Target, an SprT-like domain-containing protein from Alphaproteobacteria: MDRVIWCDKGWQPMYFGFCPSEKAWKKEVKRLGHIDAEYPTNAGTCTVFHETKGWGECILVTIADGAESERNMLEIVGLLVHEATHVWQYILKHMGEKSPSAEFEAYSMQAISMALVQAFDKTRGLPK

Starting binder, a nanobody: QVQLQESGGGLVQAGGSLRLSCAASGYSISIFDMAWYRQAPGKEREFVAAIKTGGSAFYADSVKGRFTISRDNAKNTVYLQMNSLKPEDTAVYYCAAGRLTEEPPEFYWGQGTQVTVSS

Here is the predicted structure of the unmutated complex.
């Protein structure tokens, strides 16, 4: 599957998704009104889009092309959890939340991490 | 295409209350996550509250315990009950609707209603 996977039930209007490729990126940033946004090349990147084209703020997560041939499954999951933390940090900032309860934070991190790992596996496949 | 119209804004004394309404037309709000944002002069628009399709509500720290968001799908309307108002709550309040689709997320905004809290 070569398209952005928008992960269900992020924050309103703070949705997040996983973008699997530069081709998917170019299509999606055009739809979002950010046609000049450069596809990230870092190992993992969390990109926030402000003032999308009639859209609210949203987040795209990327993992560098070829990661699944150069990293084992644990390393890729680690990168995705790292990016999930940035997604959570942006959600907190968007909400103005300075001290989330322990369970609110724990379950939110679980949900975001699982959504990103599932989206990566569905699009690029986790290495064995 | 959903159209959103806010009402219920006005002038109120500090410590007072207001109830904002957001009437939707064109689509049922039952398919949307609904939210309130506000923008004071010279500031960026900031999140106030949201209520998801399943009924879960979320609030900015600055309004927790004072504001309550609710939805009435039968009336196609979202409410923001604002209690214990402070001068710092003075802003234009915007209703917003969003949902996930197989396409990019959809977002819609109302025109805003002015809330002014005097000391």

The site consisted mostly of target loops, flanked by helices and strands. The binder's CDR3 lay against target W6, Y15, R31 and W55, while binder Y37, F47 and F58 covered a patch formed by target W11, P13, H94 and M95. Binder K64 made a salt bridge with target E97.

All structures and binding outcomes here were predicted in silico, not measured. Each mutant was built on the best design so far, called the template. Numbering runs sequentially along each chain and follows no antibody scheme.

## Mutant 1: K52Y

Carrying K52Y, the binder was predicted to be impaired in binding relative to the template. In CDR2, K52 had only grazed target K9, G10 and Q12, and the tyrosine mutant could not be placed reliably. A rigid ring may fit beside this loop less easily than a flexible lysine.

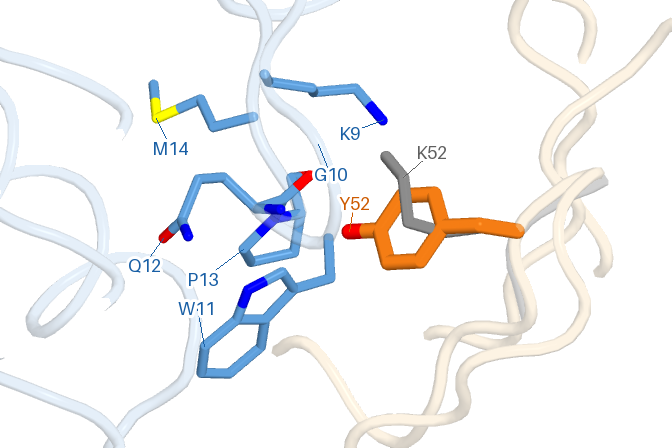
K52Y beside target K9, G10, W11 and Q12, with the old side chain gray, the new one orange and target residues blue. In every panel, a dashed line is a polar contact in that particular model; only those that persist from model to model count as bonds in the text.

## Mutant 2: Y59I

Set against the template, the Y59I mutant was computed to bind about the same. Y59, in CDR2, had lightly brushed target M95, and isoleucine found no lasting partner. The aromatic ring therefore seemed dispensable, but the substitution was not kept.

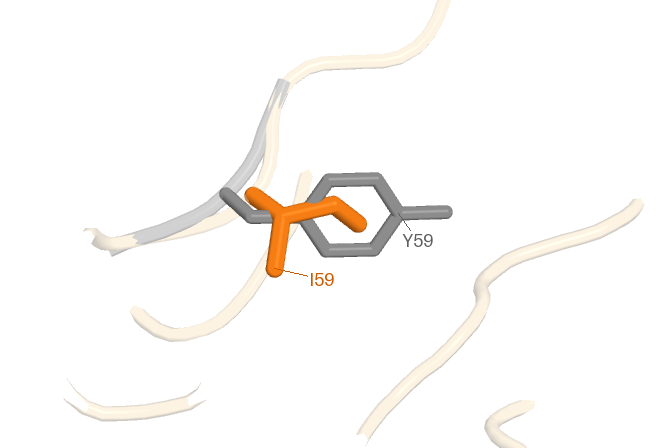
Y59I, with the old binder laid onto the new pose and no target residue near enough to draw.

## Mutant 3: G98S

After G98S, the binder was predicted to hold the target far more tightly than the template did. In CDR3, G98 had offered only a backbone hydrogen bond to target Y15. Serine preserved it, packed against Y15 and hydrogen-bonded to it through the side chain as well.

Elsewhere, binder K52 gained a hydrogen bond to the backbone of target Q12, binder Y37 lost its packing on target P13, and binder D33 came near the like-charged target D8. A small hydroxyl filling unused space beside Y15 probably outweighed these costs. This mutant became the template.

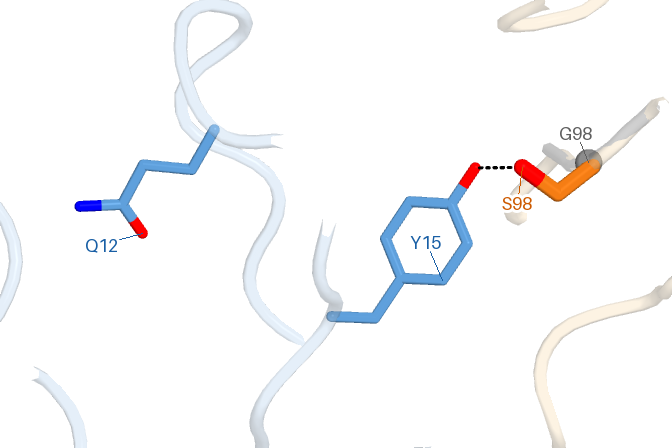
G98S with target Q12 and Y15.

## Mutant 4: L100I

The L100I mutant was expected to bind much worse than the template. L100, in CDR3, had rested on target W6, D8 and Y15, whereas isoleucine gave no dependable binding arrangement. The two side chains are equal in size, so shape was the likely issue: isoleucine branches closer to the backbone.

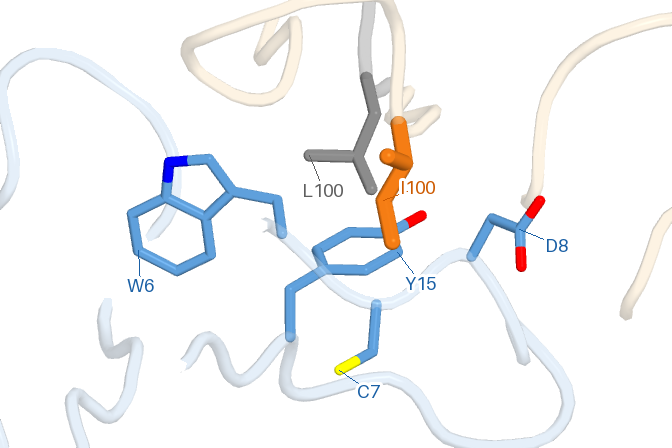
L100I among target W6, C7, D8 and Y15.

## Mutant 5: F58Y, S98H, L100G, P104G

The mutant combining F58Y, S98H, L100G and P104G behaved in the model as a severely compromised binder. In the template, CDR2 residue F58 lay against target W11, Q12, M95 and F104. In CDR3, S98 and L100 both engaged target Y15, and P104 leaned on target R31 and L32.

The mutant's position on the target was uncertain. Crowding at 98 and loss of the leucine were plausible causes, but neither was isolated.

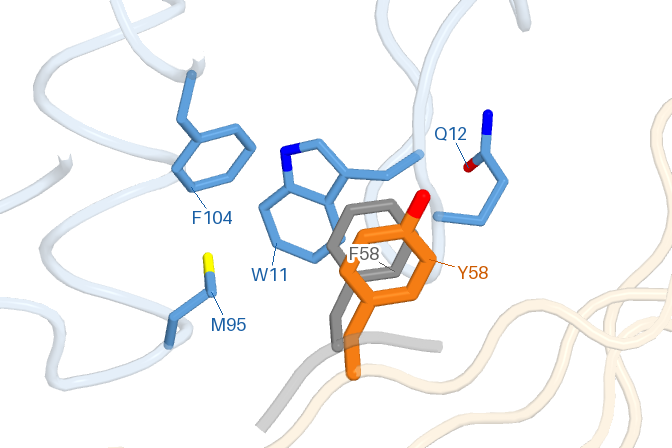
F58Y with target W11, Q12, M95 and F104.

## Mutant 6: Y59P, S98R, L100P, E103L

With Y59P, S98R, L100P and E103L, the binder was greatly impaired in predicted binding, and no trustworthy complex emerged. Replacing CDR3 residue E103 removed a negative charge near target E28, which might have helped. However, the serine and leucine around target Y15 were replaced too, and the prolines could have distorted CDR2 and CDR3.

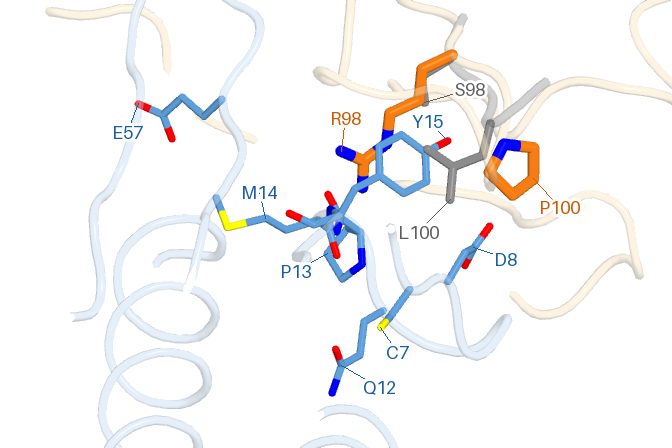
S98R and L100P laid onto the earlier design's pose, near target D8, Q12, P13 and Y15.

## Mutant 7: A50L, K52R, E103L, F107T

Compared with the template, the mutant bearing A50L, K52R, E103L and F107T was computed to bind far more weakly. In CDR2, A50 had just reached target P13, and K52 had formed a salt bridge with target D8. In CDR3, F107 had pressed against target Y15, T52 and G56.

The new contacts could not be established. Extra bulk in CDR2 or loss of the ring at 107 could each have contributed.

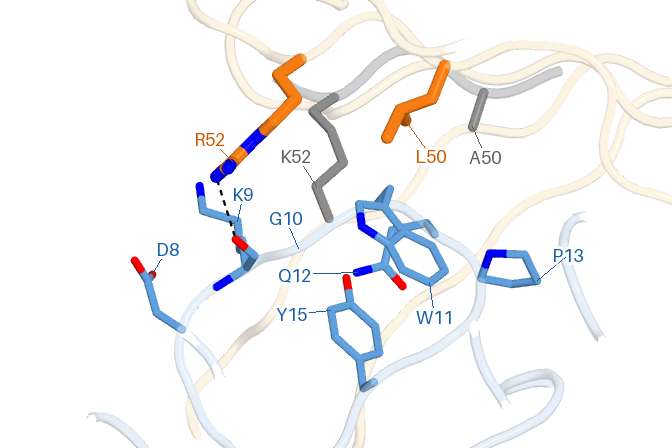
K52R and A50L near target D8, G10, Q12 and P13.

## Mutant 8: S98R

After S98R alone, the modelled binder held the target far more loosely than the template did. Serine had both packed against and hydrogen-bonded to target Y15, while arginine yielded no reliable placement. The space probably suited a short polar group and could not accommodate a long, charged one.

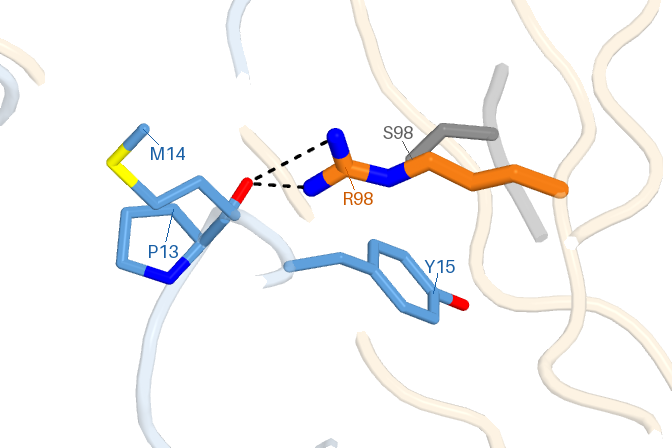
S98R beside target P13, M14 and Y15.

## Mutant 9: F107H

The F107H mutant was predicted to bind much worse than the template. Phenylalanine had covered target Y15, T52 and G56, but where histidine would sit remained unclear. Because histidine is smaller and more polar, the result suggested that this surface needed a broad hydrophobic face.

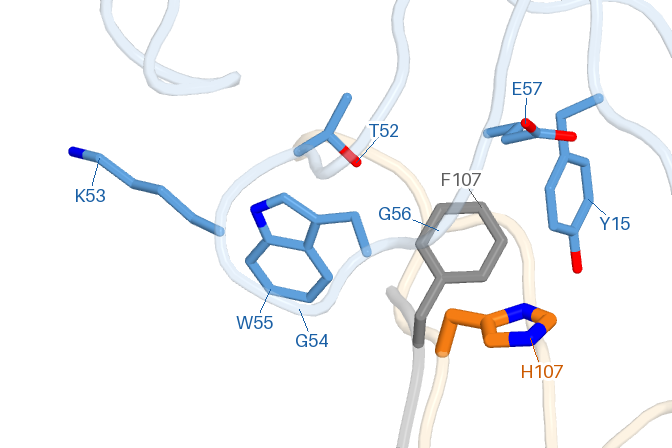
F107H with target Y15 and the loop from T52 to E57.

## Mutant 10: K52H

Mutant K52H was modelled as a badly compromised binder. In this template, K52 paired with target D8, lay along G10 and Q12, and hydrogen-bonded to the Q12 backbone. The histidine mutant had no well-defined pose. Histidine lacks lysine's reach and is mostly uncharged, and its ring, like tyrosine's, may have fitted poorly against the loop.

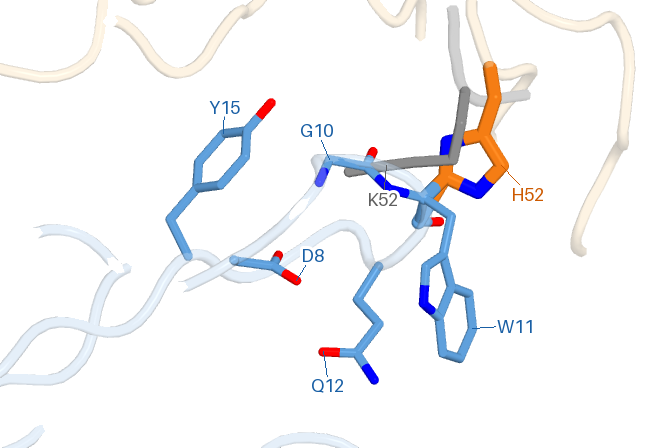
K52H near target D8, G10, W11 and Q12.

## Mutant 11: D33N, K52P, S56G, F107W

Carrying D33N, K52P, S56G and F107W, the binder was predicted to be greatly impaired relative to the template. In CDR1, N33 kept the hydrogen bond to target Y15 and removed the like charge near target D8. P52 lay against target G10 and W11 but lacked lysine's polar contacts, and G56 in CDR2 gave up a faint touch on target G10.

Binder W107 still met target Y15 and G56, though not T52, and binder S98 lost its backbone hydrogen bond to Y15. The lost polar contacts may have mattered, but no single substitution could be blamed.

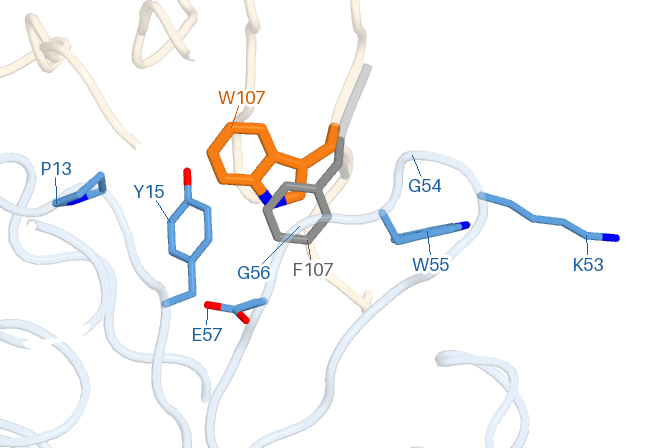
F107W with target Y15, K53, W55 and G56.

## Mutant 12: Y59G

Against the template, the Y59G mutant came out far weaker in predicted binding. Tyrosine had scarcely reached target M95, and glycine made no stable contact. Binder K52 also stopped packing against target G10, but these small changes did not explain so large a loss. Since isoleucine had been tolerated, a substantial side chain here may have supported the shape of CDR2.

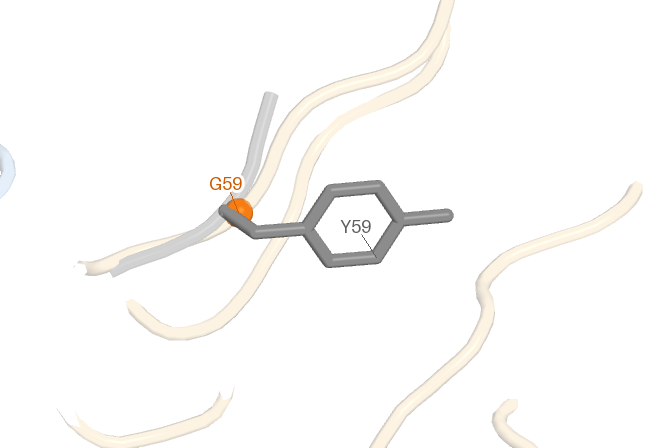
Y59G, with no target residue close enough to be shown.

## Mutant 13: P104G

After P104G, the binder was expected to grip the target more tightly than the template did. Proline had rested on target R31 and L32, whereas glycine only skimmed W6 and R31. The gains lay elsewhere: the backbone of binder E103 hydrogen-bonded to target R31, binder P105 met target C58, and binder Y37 met target W55.

Added flexibility probably let CDR3 settle more favorably, even though binder S98 lost its backbone hydrogen bond to target Y15. P104G joined G98S in the template.

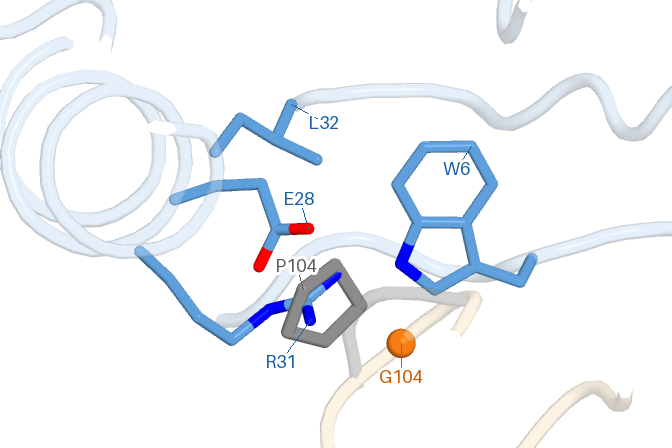
P104G near target W6, E28, R31 and L32.

## Mutant 14: K52R, F58E, Y59I, L100W

The mutant with K52R, F58E, Y59I and L100W was computed to bind much worse than the template. Previously, K52 had paired with target D8, F58 had covered target G10 and W11, and L100 had fitted against target W6, D8 and Y15. No convincing complex was obtained for the mutant. A charge on a hydrophobic patch at 58 and an oversized ring at 100 were both possible causes.

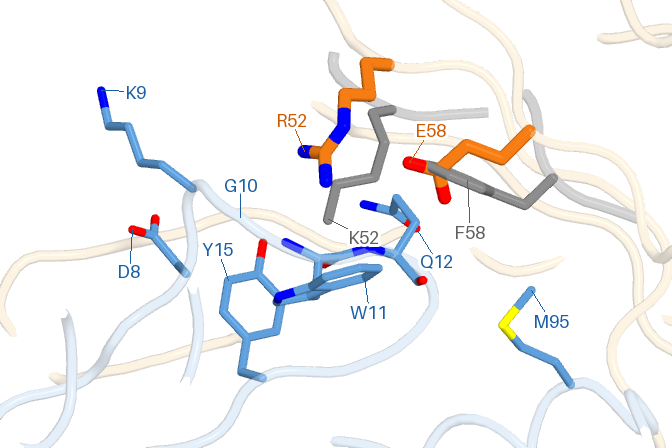
K52R and F58E with target D8, G10, W11 and M95.

## Mutant 15: K52G, Y59L, R99M, F107W

The mutant combining K52G, Y59L, R99M and F107W behaved as an improved binder in the prediction. F107 had contacted target Y15, E51 and G56, while the larger W107 spread across Y15, T52, K53, G56 and C58. In CDR3, M99 made a backbone hydrogen bond to target Y15, which R99 had only brushed. Binder F58 gained packing against target F104.

G52 gave up lysine's salt bridge and hydrogen bond, merely grazing target G10, and L59 had no persistent contact. Broader packing may have compensated, but the credit belonged to the whole set, especially as F107W had also appeared in mutant 11. All four substitutions entered the template.

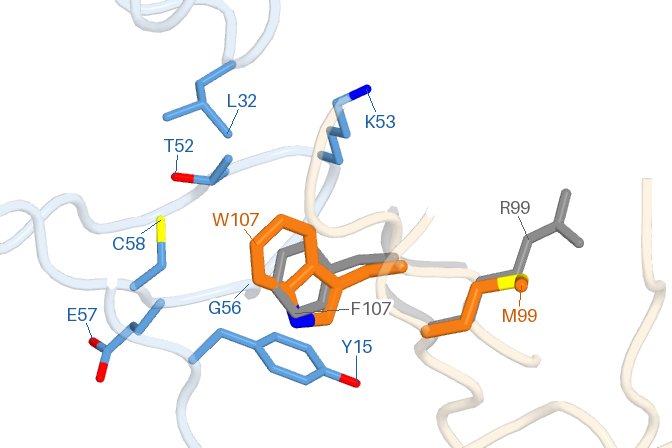
F107W and R99M with target Y15, T52, K53, G56 and C58.

## Mutant 16: S56N

Carrying S56N, the binder was essentially unchanged from the template in predicted binding. S56 had made glancing contact with target W11, and asparagine formed nothing lasting. Binder F58 lost its packing against target M95 at no evident net cost. Position 56 seemed peripheral, and serine was retained.

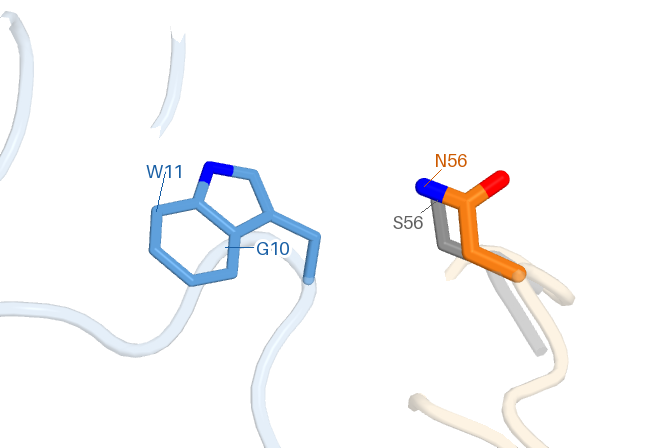
S56N beside target G10 and W11.

## What the target wanted

The best design carried K52G, Y59L, G98S, R99M, P104G and F107W. It was predicted to bind far better than the starting binder, and its interface was modelled with confidence.

Final sequence: QVQLQESGGGLVQAGGSLRLSCAASGYSISIFDMAWYRQAPGKEREFVAAIGTGGSAFLADSVKGRFTISRDNAKNTVYLQMNSLKPEDTAVYYCAASMLTEEGPEWYWGQGTQVTVSS

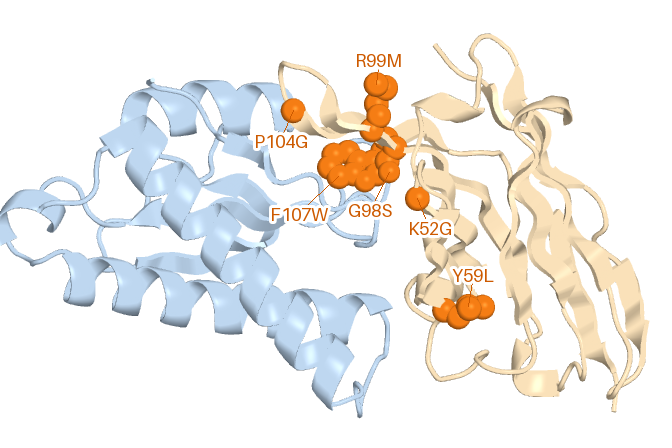
The whole final complex, with the target pale blue, the binder pale orange and side chains that differ from the start as orange spheres.

The predictions favored a CDR3 gathered around target Y15, with a small hydrogen-bonding serine at binder position 98, leucine at 100 and a large hydrophobic ring at 107. Glycine was preferred to proline at 104. Around this core, binder Y37, F47 and F58 covered target W11, P13, H94 and M95, framework residues surrounded target W55, and binder K64 and E106 supplied salt bridges. These surrounding positions were not tested individually.

In CDR2, the predictions accepted lysine at 52, or glycine in combination with other substitutions, and favored a sizeable side chain such as tyrosine, isoleucine or leucine at 59. They argued against tyrosine or histidine at 52, glycine at 59, arginine at 98, isoleucine at 100 and histidine at 107.